# Editing a nanobody against an ankyrin repeat domain-containing protein

The target is an ankyrin repeat domain-containing protein from Peronosporaceae.

Target sequence, possibly one domain of the protein: MKKGDVSWRSKQRAFLDAAADGNLAAVDTWLEGRDDGKGDVNATMGEGWTALQYAVAHARLAIVQRLLQESAIDLNATTM

Starting nanobody, numbered sequentially along the chain: EVQLVESGGGLVQAGGSLRLSCVASGIISDNDILAWYRQPPGNERDWVATILGGSLMYADSVKGRFTVSRDNAKNTLYLQMNSLEPEDTATYYCWDVLNNIWGQGTLVTVSS

Co-folded model of the target and the binder:
């Protein structure tokens, strides 16, 4: 989803919020790519935290396990 | 089976410092995701700090006062706590995220 920065940022933010909040259905929606292609499992916003980093910070074990199923997951991401 | 043991807790006056240790019974590596949590009396566990790959992450309430680190040769995760406040009073736990193993906790009491 890159067609409008505002719409894409809103969906990317929703994905990161879902990871922090434990909303597995919303995480699945992003990862499965229902509208304009598959979402990036390593997506970040301006603060640089990935969904995995948010899920660990909020102790969201189900989200962590789901994210780890993604072959593209970056376990060594460096944040700014 | 990996086990985690926290230590270093105790009673300290506000403004003081403590260093907590979390010793793993198995080998830890740069691929492990390791975190500190704390549970204030009567409350839920709150996130404190995480080492994830090359990233060090901190809760806003502890930034600038706490430093998380690890020593892979000693299989140990550390939490250096400076400028302690009464609100930091809690049982501190370490969490090995990939193995989903929690330590037993170490109590930190900060008196005014």
């Amino acid at each position: 989803m890159k067609k409008g920065d505002v719409s894409w940022r809103s969906k990317q933010r929703a994905f990161l919020d879902a990871a922090a909040d434990g909303n597995l259905a919303a995480v699945d929606t992003w990862l499965e790519g229902r509208d304009d292609g598959k979402g990036d499992v390593n997506a970040t916003m301006g603060e640089g935290w990935t969904a995995l980093q948010y899920a660990v910070a909020h102790a969201r074990l189900a989200i962590v396990q789901r994210l780890l199923q993604e072959s593209a997951i970056d376990l060594n991401a460096t944040t700014m | 089976e990996v086990q985690l043991v926290e230590s270093g807790g105790g009673l300290v006056q506000a403004g003081g410092s403590l260093r907590l240790s979390c010793v793993a019974s198995g080998i830890i590596s740069d691929n492990d995701i390791l975190a500190w949590y704390r549970q204030p009396p009567g409350n839920e566990r709150d996130w404190v700090a995480t080492i994830l790959g090359g990233s060090l992450m901190y809760a806003d309430s502890v930034k600038g006062r706490f430093t998380v680190s690890r020593d892979n040769a000693k299989n140990t995760l550390y939490l250096q706590m400076n400028s302690l406040e009464p609100e930091d009073t809690a049982t501190y736990y370490c969490w090995d995220v990939l193995n989903n193993i929690w330590g037993q906790g170490t109590l930190v009491t900060v008196s005014s």

All structures and outcomes here come from computer prediction, and real binding may differ.

## Trial 1: L52M

Problem: What happens when L52M puts methionine in place of a leucine in the binder's CDR2 loop?

Solution: Computed binding goes up. The leucine lies against the target's L52, Q53 and L75, and methionine keeps these neighbors while also reaching V56. A longer, unbranched side chain probably adapts better to this largely hydrophobic patch. The L52M design becomes the baseline.

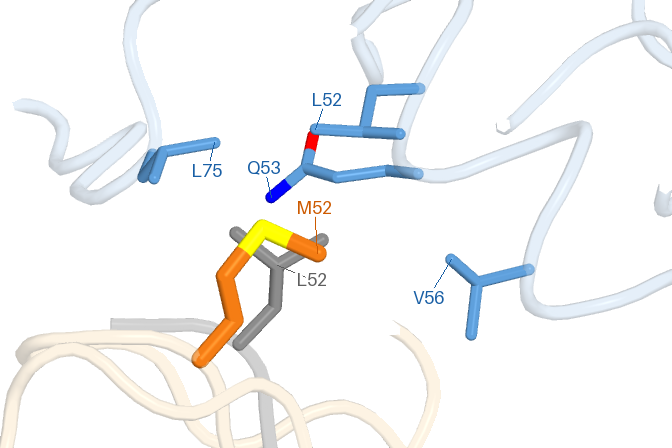
L52M, with the old side chain in gray, the new one in orange and target residues L52, Q53, V56 and L75 in blue. Only one of the repeated predictions is pictured each time, with dashes for its possible hydrogen bonds; the text goes by what most predictions agree on, which may be fewer bonds.

## Trial 2: N100Y

Problem: How does the binder respond to N100Y, an aromatic ring in CDR3?

Solution: Computed binding goes down. Asparagine rests against target L61, whereas tyrosine meets Q65 and L68 instead. Binder S55 gains a hydrogen bond to the backbone of target T79, but binder I33 leaves target V56, and binder Y37 loses its hydrogen bonds to the backbone of target A57 and A59. Accommodating the ring seems to disturb the wider interface, and the baseline stays.

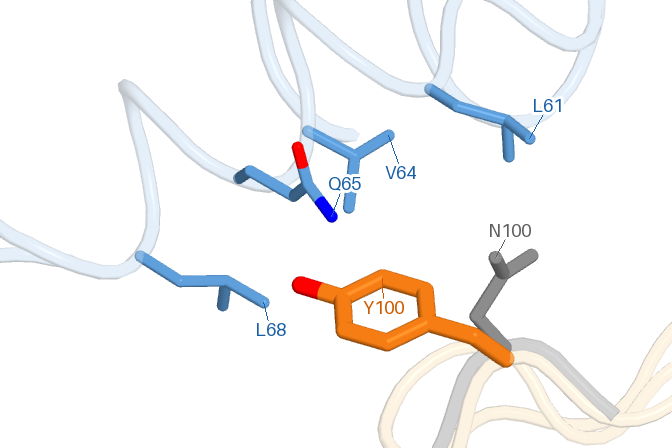
N100Y beside target residues L61, V64, Q65 and L68.

## Trial 3: N100D

Problem: What does a negative charge do at the same position, with N100D?

Solution: Computed binding holds about steady. Aspartate has nearly the shape of asparagine and makes the same contact with target L61, which suggests that shape matters more than charge here. The baseline keeps N100.

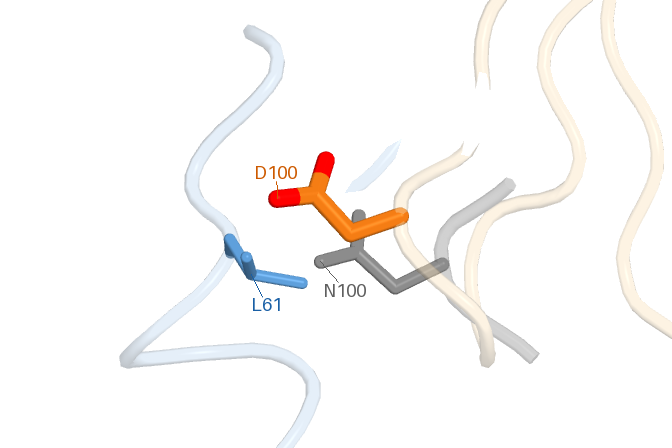
N100D next to target L61.

## Trial 4: S55T

Problem: Does the extra methyl group of S55T, in CDR2, make a difference?

Solution: There is little change in computed binding. Serine and threonine both carry a hydroxyl, and each forms a hydrogen bond to the backbone of target A77. The methyl adds no evident contact, and S55 stays.

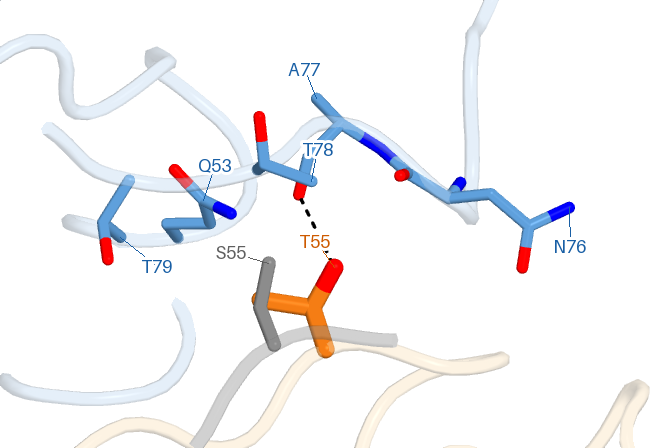
S55T with target residues Q53, N76, A77, T78 and T79.

## Trial 5: N100S

Problem: How does N100S, a smaller polar residue in CDR3, compare with the baseline?

Solution: It sends computed binding down. Asparagine contacts target L61, but the serine variant cannot be placed reliably on the target, so its contacts cannot explain the result. Serine may be too short to fill the same space. The edit is dropped.

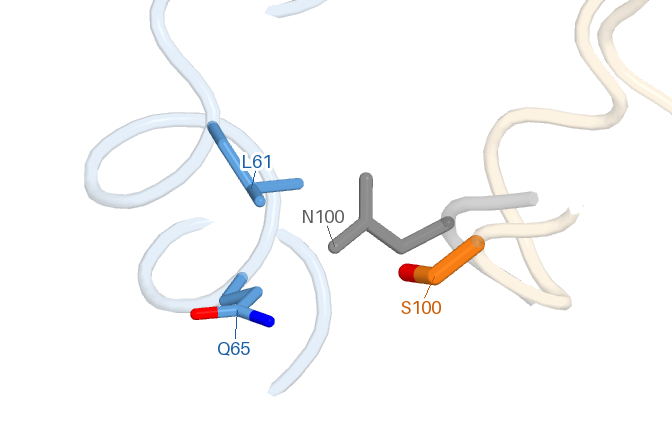
N100S near target residues L61 and Q65.

## Trial 6: M52Q

Problem: What follows when M52Q swaps the CDR2 methionine for a polar residue of similar length?

Solution: Computed binding stays roughly level. Glutamine gives up methionine's contacts with target L52, Q53 and V56, but remains against L75 and forms a hydrogen bond to its backbone. That bond plausibly makes up for the lost packing. The baseline retains M52.

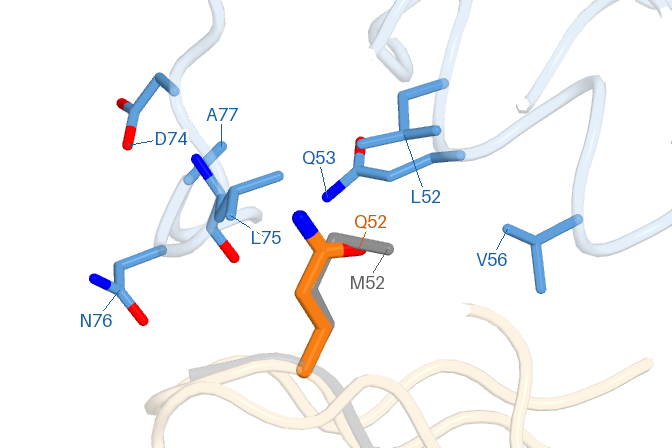
M52Q among target residues L52, Q53, V56 and the stretch from D74 to A77.

## Trial 7: V97L

Problem: What is the effect of V97L, a larger hydrophobic residue in CDR3?

Solution: Down goes computed binding. Valine touches both V56 and V64 on a target helix, while leucine keeps only V56. Elsewhere, binder G54 and S55 pick up target N76 and binder M57 reaches target V56, but binder M52 loses target Q53 and binder W95 loses target V56. The rearrangement suggests that compact valine fits this spot better, and it remains in the baseline.

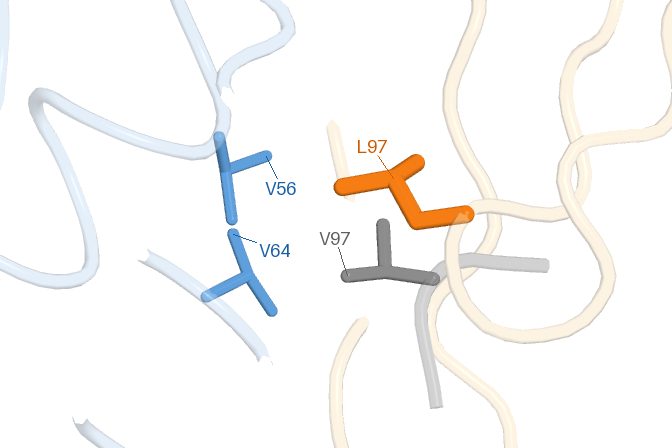
V97L with target residues V56 and V64.

## Trial 8: M52G

Problem: What happens when M52G removes this CDR2 side chain altogether?

Solution: Computed binding falls. Methionine spans target L52, Q53, V56 and L75, while glycine only grazes L75 and N76. Together with the leucine and glutamine results, this suggests that the position benefits from a long side chain reaching the target. M52 is kept.

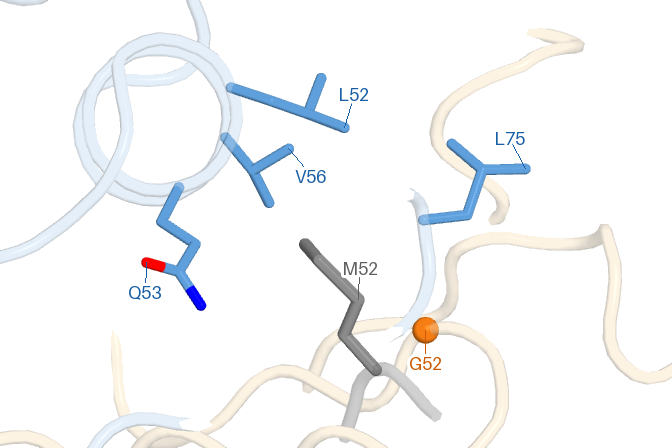
M52G alongside target residues L52, Q53, V56 and L75.

## Trial 9: V97E

Problem: How does the design fare with V97E, an acidic residue in CDR3?

Solution: Computed binding goes down sharply, and the prediction yields no dependable arrangement of the complex. The original valine sits against target V56 and V64. Glutamate there would probably have to shed water from its charged group with no polar partner in return. The baseline is unchanged.

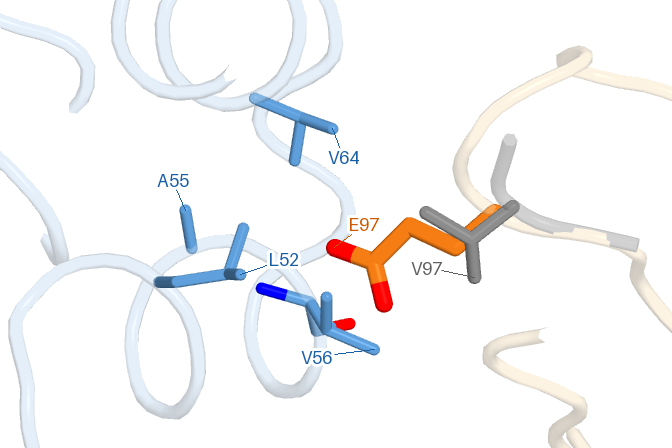
V97E laid onto the earlier design's pose, with target residues L52, A55, V56 and V64.

## Trial 10: M57K

Problem: What comes of M57K, which brings a positive charge into CDR2?

Solution: The edit takes computed binding up. Lysine preserves methionine's contacts with target W49 and Q53, and adds packing and a hydrogen bond with T79. Its hydrocarbon stem can apparently stand in for methionine while its amino tip finds a polar partner. Binder I33 also gains contact with target L52, and binder S55 forms a hydrogen bond to target Q53. The baseline is now L52M/M57K.

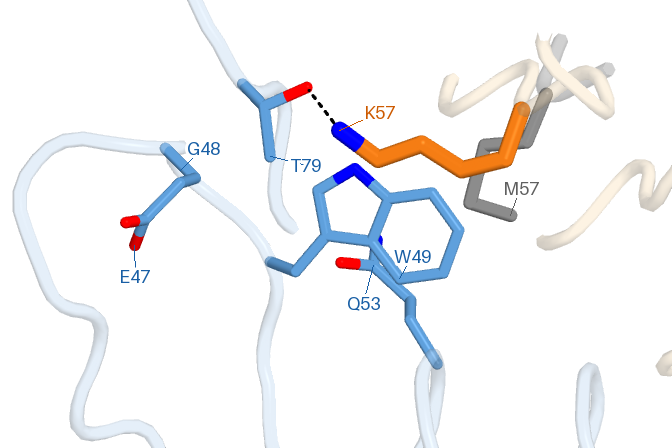
M57K with target residues E47, G48, W49, Q53 and T79.

## Trial 11: N100G

Problem: On this baseline, what does N100G do by placing glycine in CDR3?

Solution: Computed binding drops steeply. No trustworthy pose emerges, so the cause is uncertain. Glycine has no side chain to replace asparagine's against target L61, and it may also loosen the loop. The baseline holds on to N100.

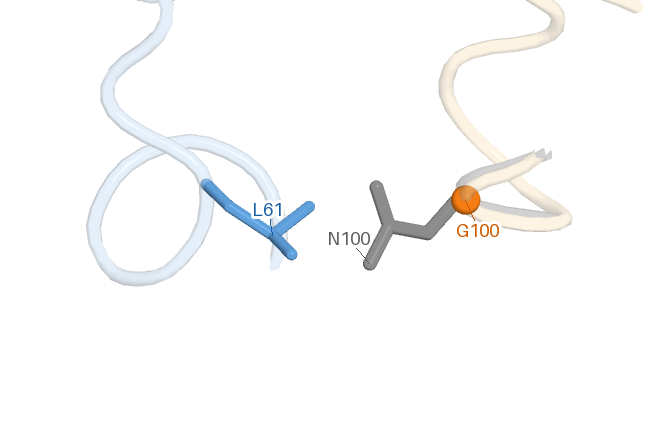
N100G near target L61.

## Trial 12: N100Q

Problem: What if N100Q keeps the amide but lengthens the side chain by a carbon?

Solution: Computed binding goes far down. Glutamine leaves target L61 to lie against Q65 and form a hydrogen bond with it. Binder W95 picks up target L61, but binder I33 loses target V56, and binder Y37 loses its bond to the backbone of target A57. As with tyrosine, reaching Q65 seems to come at the expense of central contacts, so a new hydrogen bond need not be a net gain. The edit is discarded.

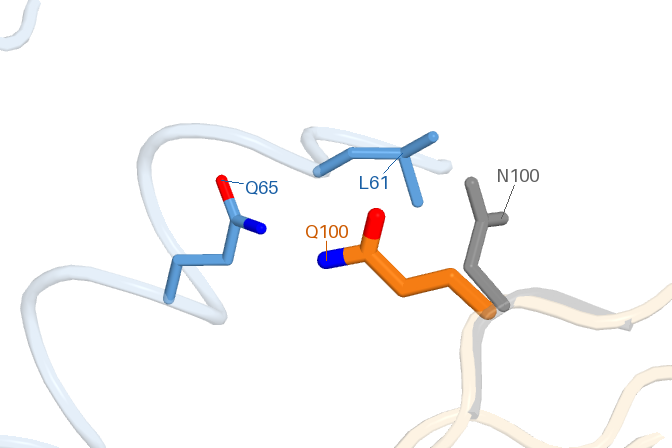
N100Q beside target residues L61 and Q65.

## Trial 13: I33V

Problem: Where does I33V, which trims a carbon from a CDR1 side chain, take the design?

Solution: Up goes computed binding. Isoleucine presses against target L52 and V56, whereas valine only brushes these and L75. Meanwhile, binder G54 and S55 both gain backbone-to-backbone hydrogen bonds with target A77. The smaller side chain may let CDR2 settle closer to that target loop, a benefit felt away from the edit itself. The baseline becomes L52M/M57K/I33V.

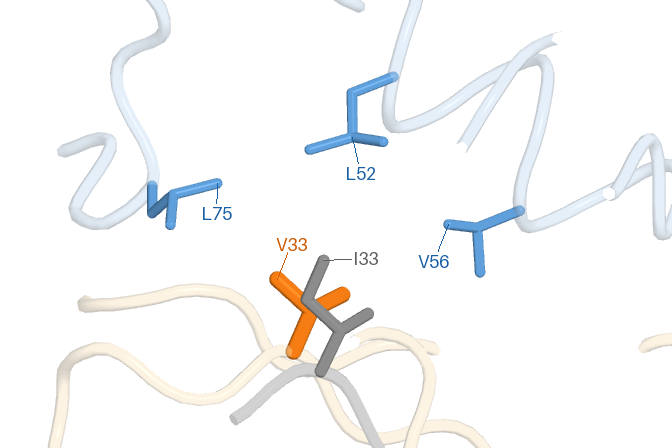
I33V with target residues L52, V56 and L75.

## Trial 14: G54S

Problem: What changes when G54S gives a CDR2 glycine a small side chain?

Solution: Computed binding is about the same. Glycine's backbone bonds to that of target A77, while serine makes only glancing contact with N76 and A77. Binder S55 loses its backbone bond to target A77 too. The contacts do not explain why these losses cost so little. G54 remains in the baseline.

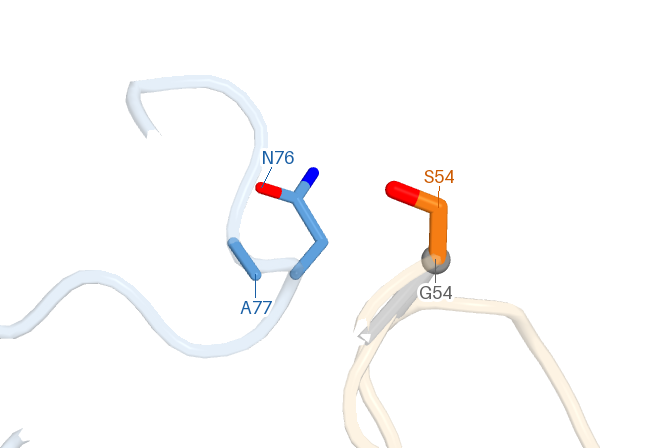
G54S next to target residues N76 and A77.

## Trial 15: G53F

Problem: What is the result of G53F, a phenyl ring on the neighboring CDR2 glycine?

Solution: Computed binding goes down by a large margin. Glycine skims target L75, N76 and A77. Phenylalanine rests on N76, and binder K57 picks up contact with target T79, but binder G54 and S55 lose their backbone bonds to target A77. Since G54S loses those bonds at little cost, crowding by the ring or strain in the turn probably contributes. The baseline keeps G53.

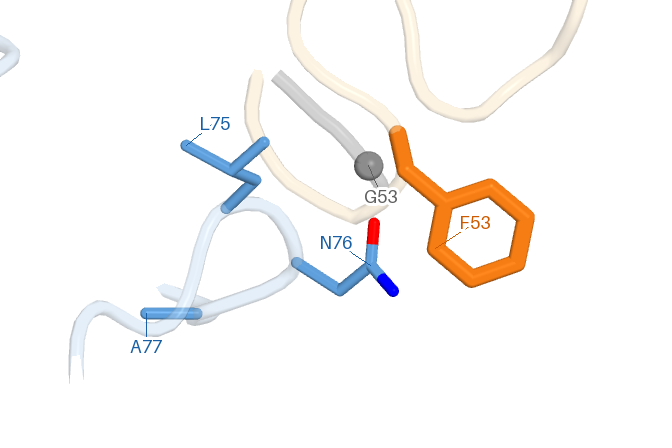
G53F with target residues L75, N76 and A77.

## Trial 16: N99R

Problem: Does N99R, a long and positively charged residue in CDR3, move the prediction?

Solution: Computed binding hardly shifts. Neither asparagine nor arginine keeps a consistent contact with the target, which likely explains the tolerance. Binder G54 loses its backbone bond to target A77, again with little consequence. The edit is not carried forward.

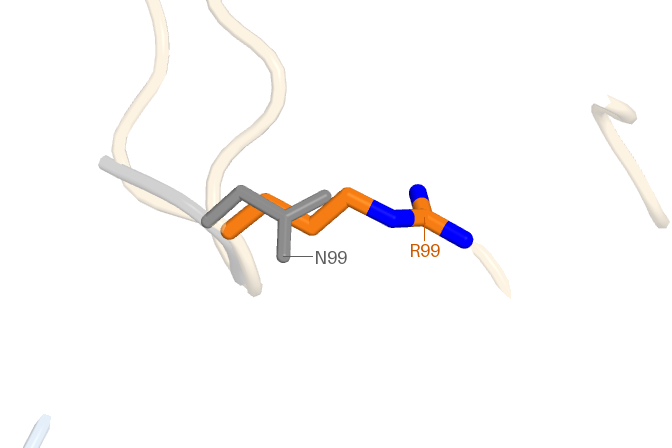
N99R, with no target residue close enough to be drawn.

## The resulting design

The best design overall is L52M/M57K/I33V. Its computed binding is far above that of the starting nanobody, though its interface is predicted with only moderate confidence.

Final sequence: EVQLVESGGGLVQAGGSLRLSCVASGIISDNDVLAWYRQPPGNERDWVATIMGGSLKYADSVKGRFTVSRDNAKNTLYLQMNSLEPEDTATYYCWDVLNNIWGQGTLVTVSS

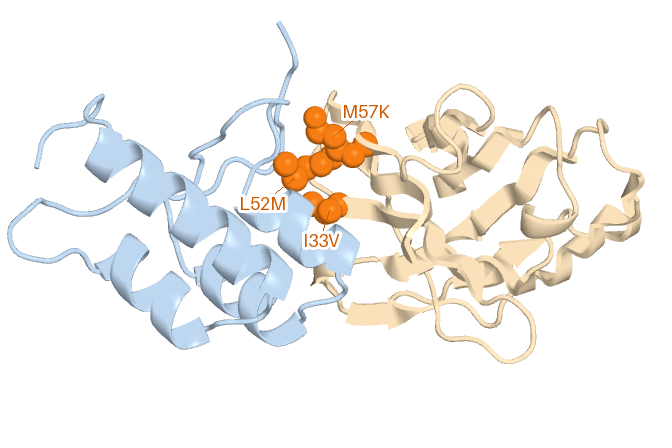
The whole final complex, with the target in pale blue, the binder in pale orange and the side chains that differ from the start as orange spheres.

## What this target wants from a binder

The predictions favor a binder that covers the target's helical surface around V56 and meets the loops beside it with polar groups. Binder Y37 forms hydrogen bonds to the backbone of target V56, A57 and A59. Binder W47 lies against target W49 and A57, binder T50 and W95 against target V56, and binder L98 against target L68. These binder positions are never edited, so their preferences are untested.

In CDR2, the predictions favor long, unbranched side chains at positions 52 and 57. Methionine at 52 covers target L52, Q53 and L75, and glutamine does about as well. Lysine at 57 lies along target W49 and Q53, and in the final complex its hydrogen bond goes to the backbone of target E47 rather than to T79. The turn between these positions approaches target A77 and suits small residues: glycine at 53, glycine or serine at 54, and serine or threonine at 55. In CDR1, valine is preferred to isoleucine at 33.

In CDR3, the predictions favor compact, hydrophobic valine at 97, against target V56 and V64, and asparagine or aspartate at 100, against target L61. Position 99 tolerates arginine. They argue against a bulky ring at 53, glycine at 52, leucine or especially glutamate at 97, and side chains at 100 that are either smaller than asparagine or long enough to reach target Q65.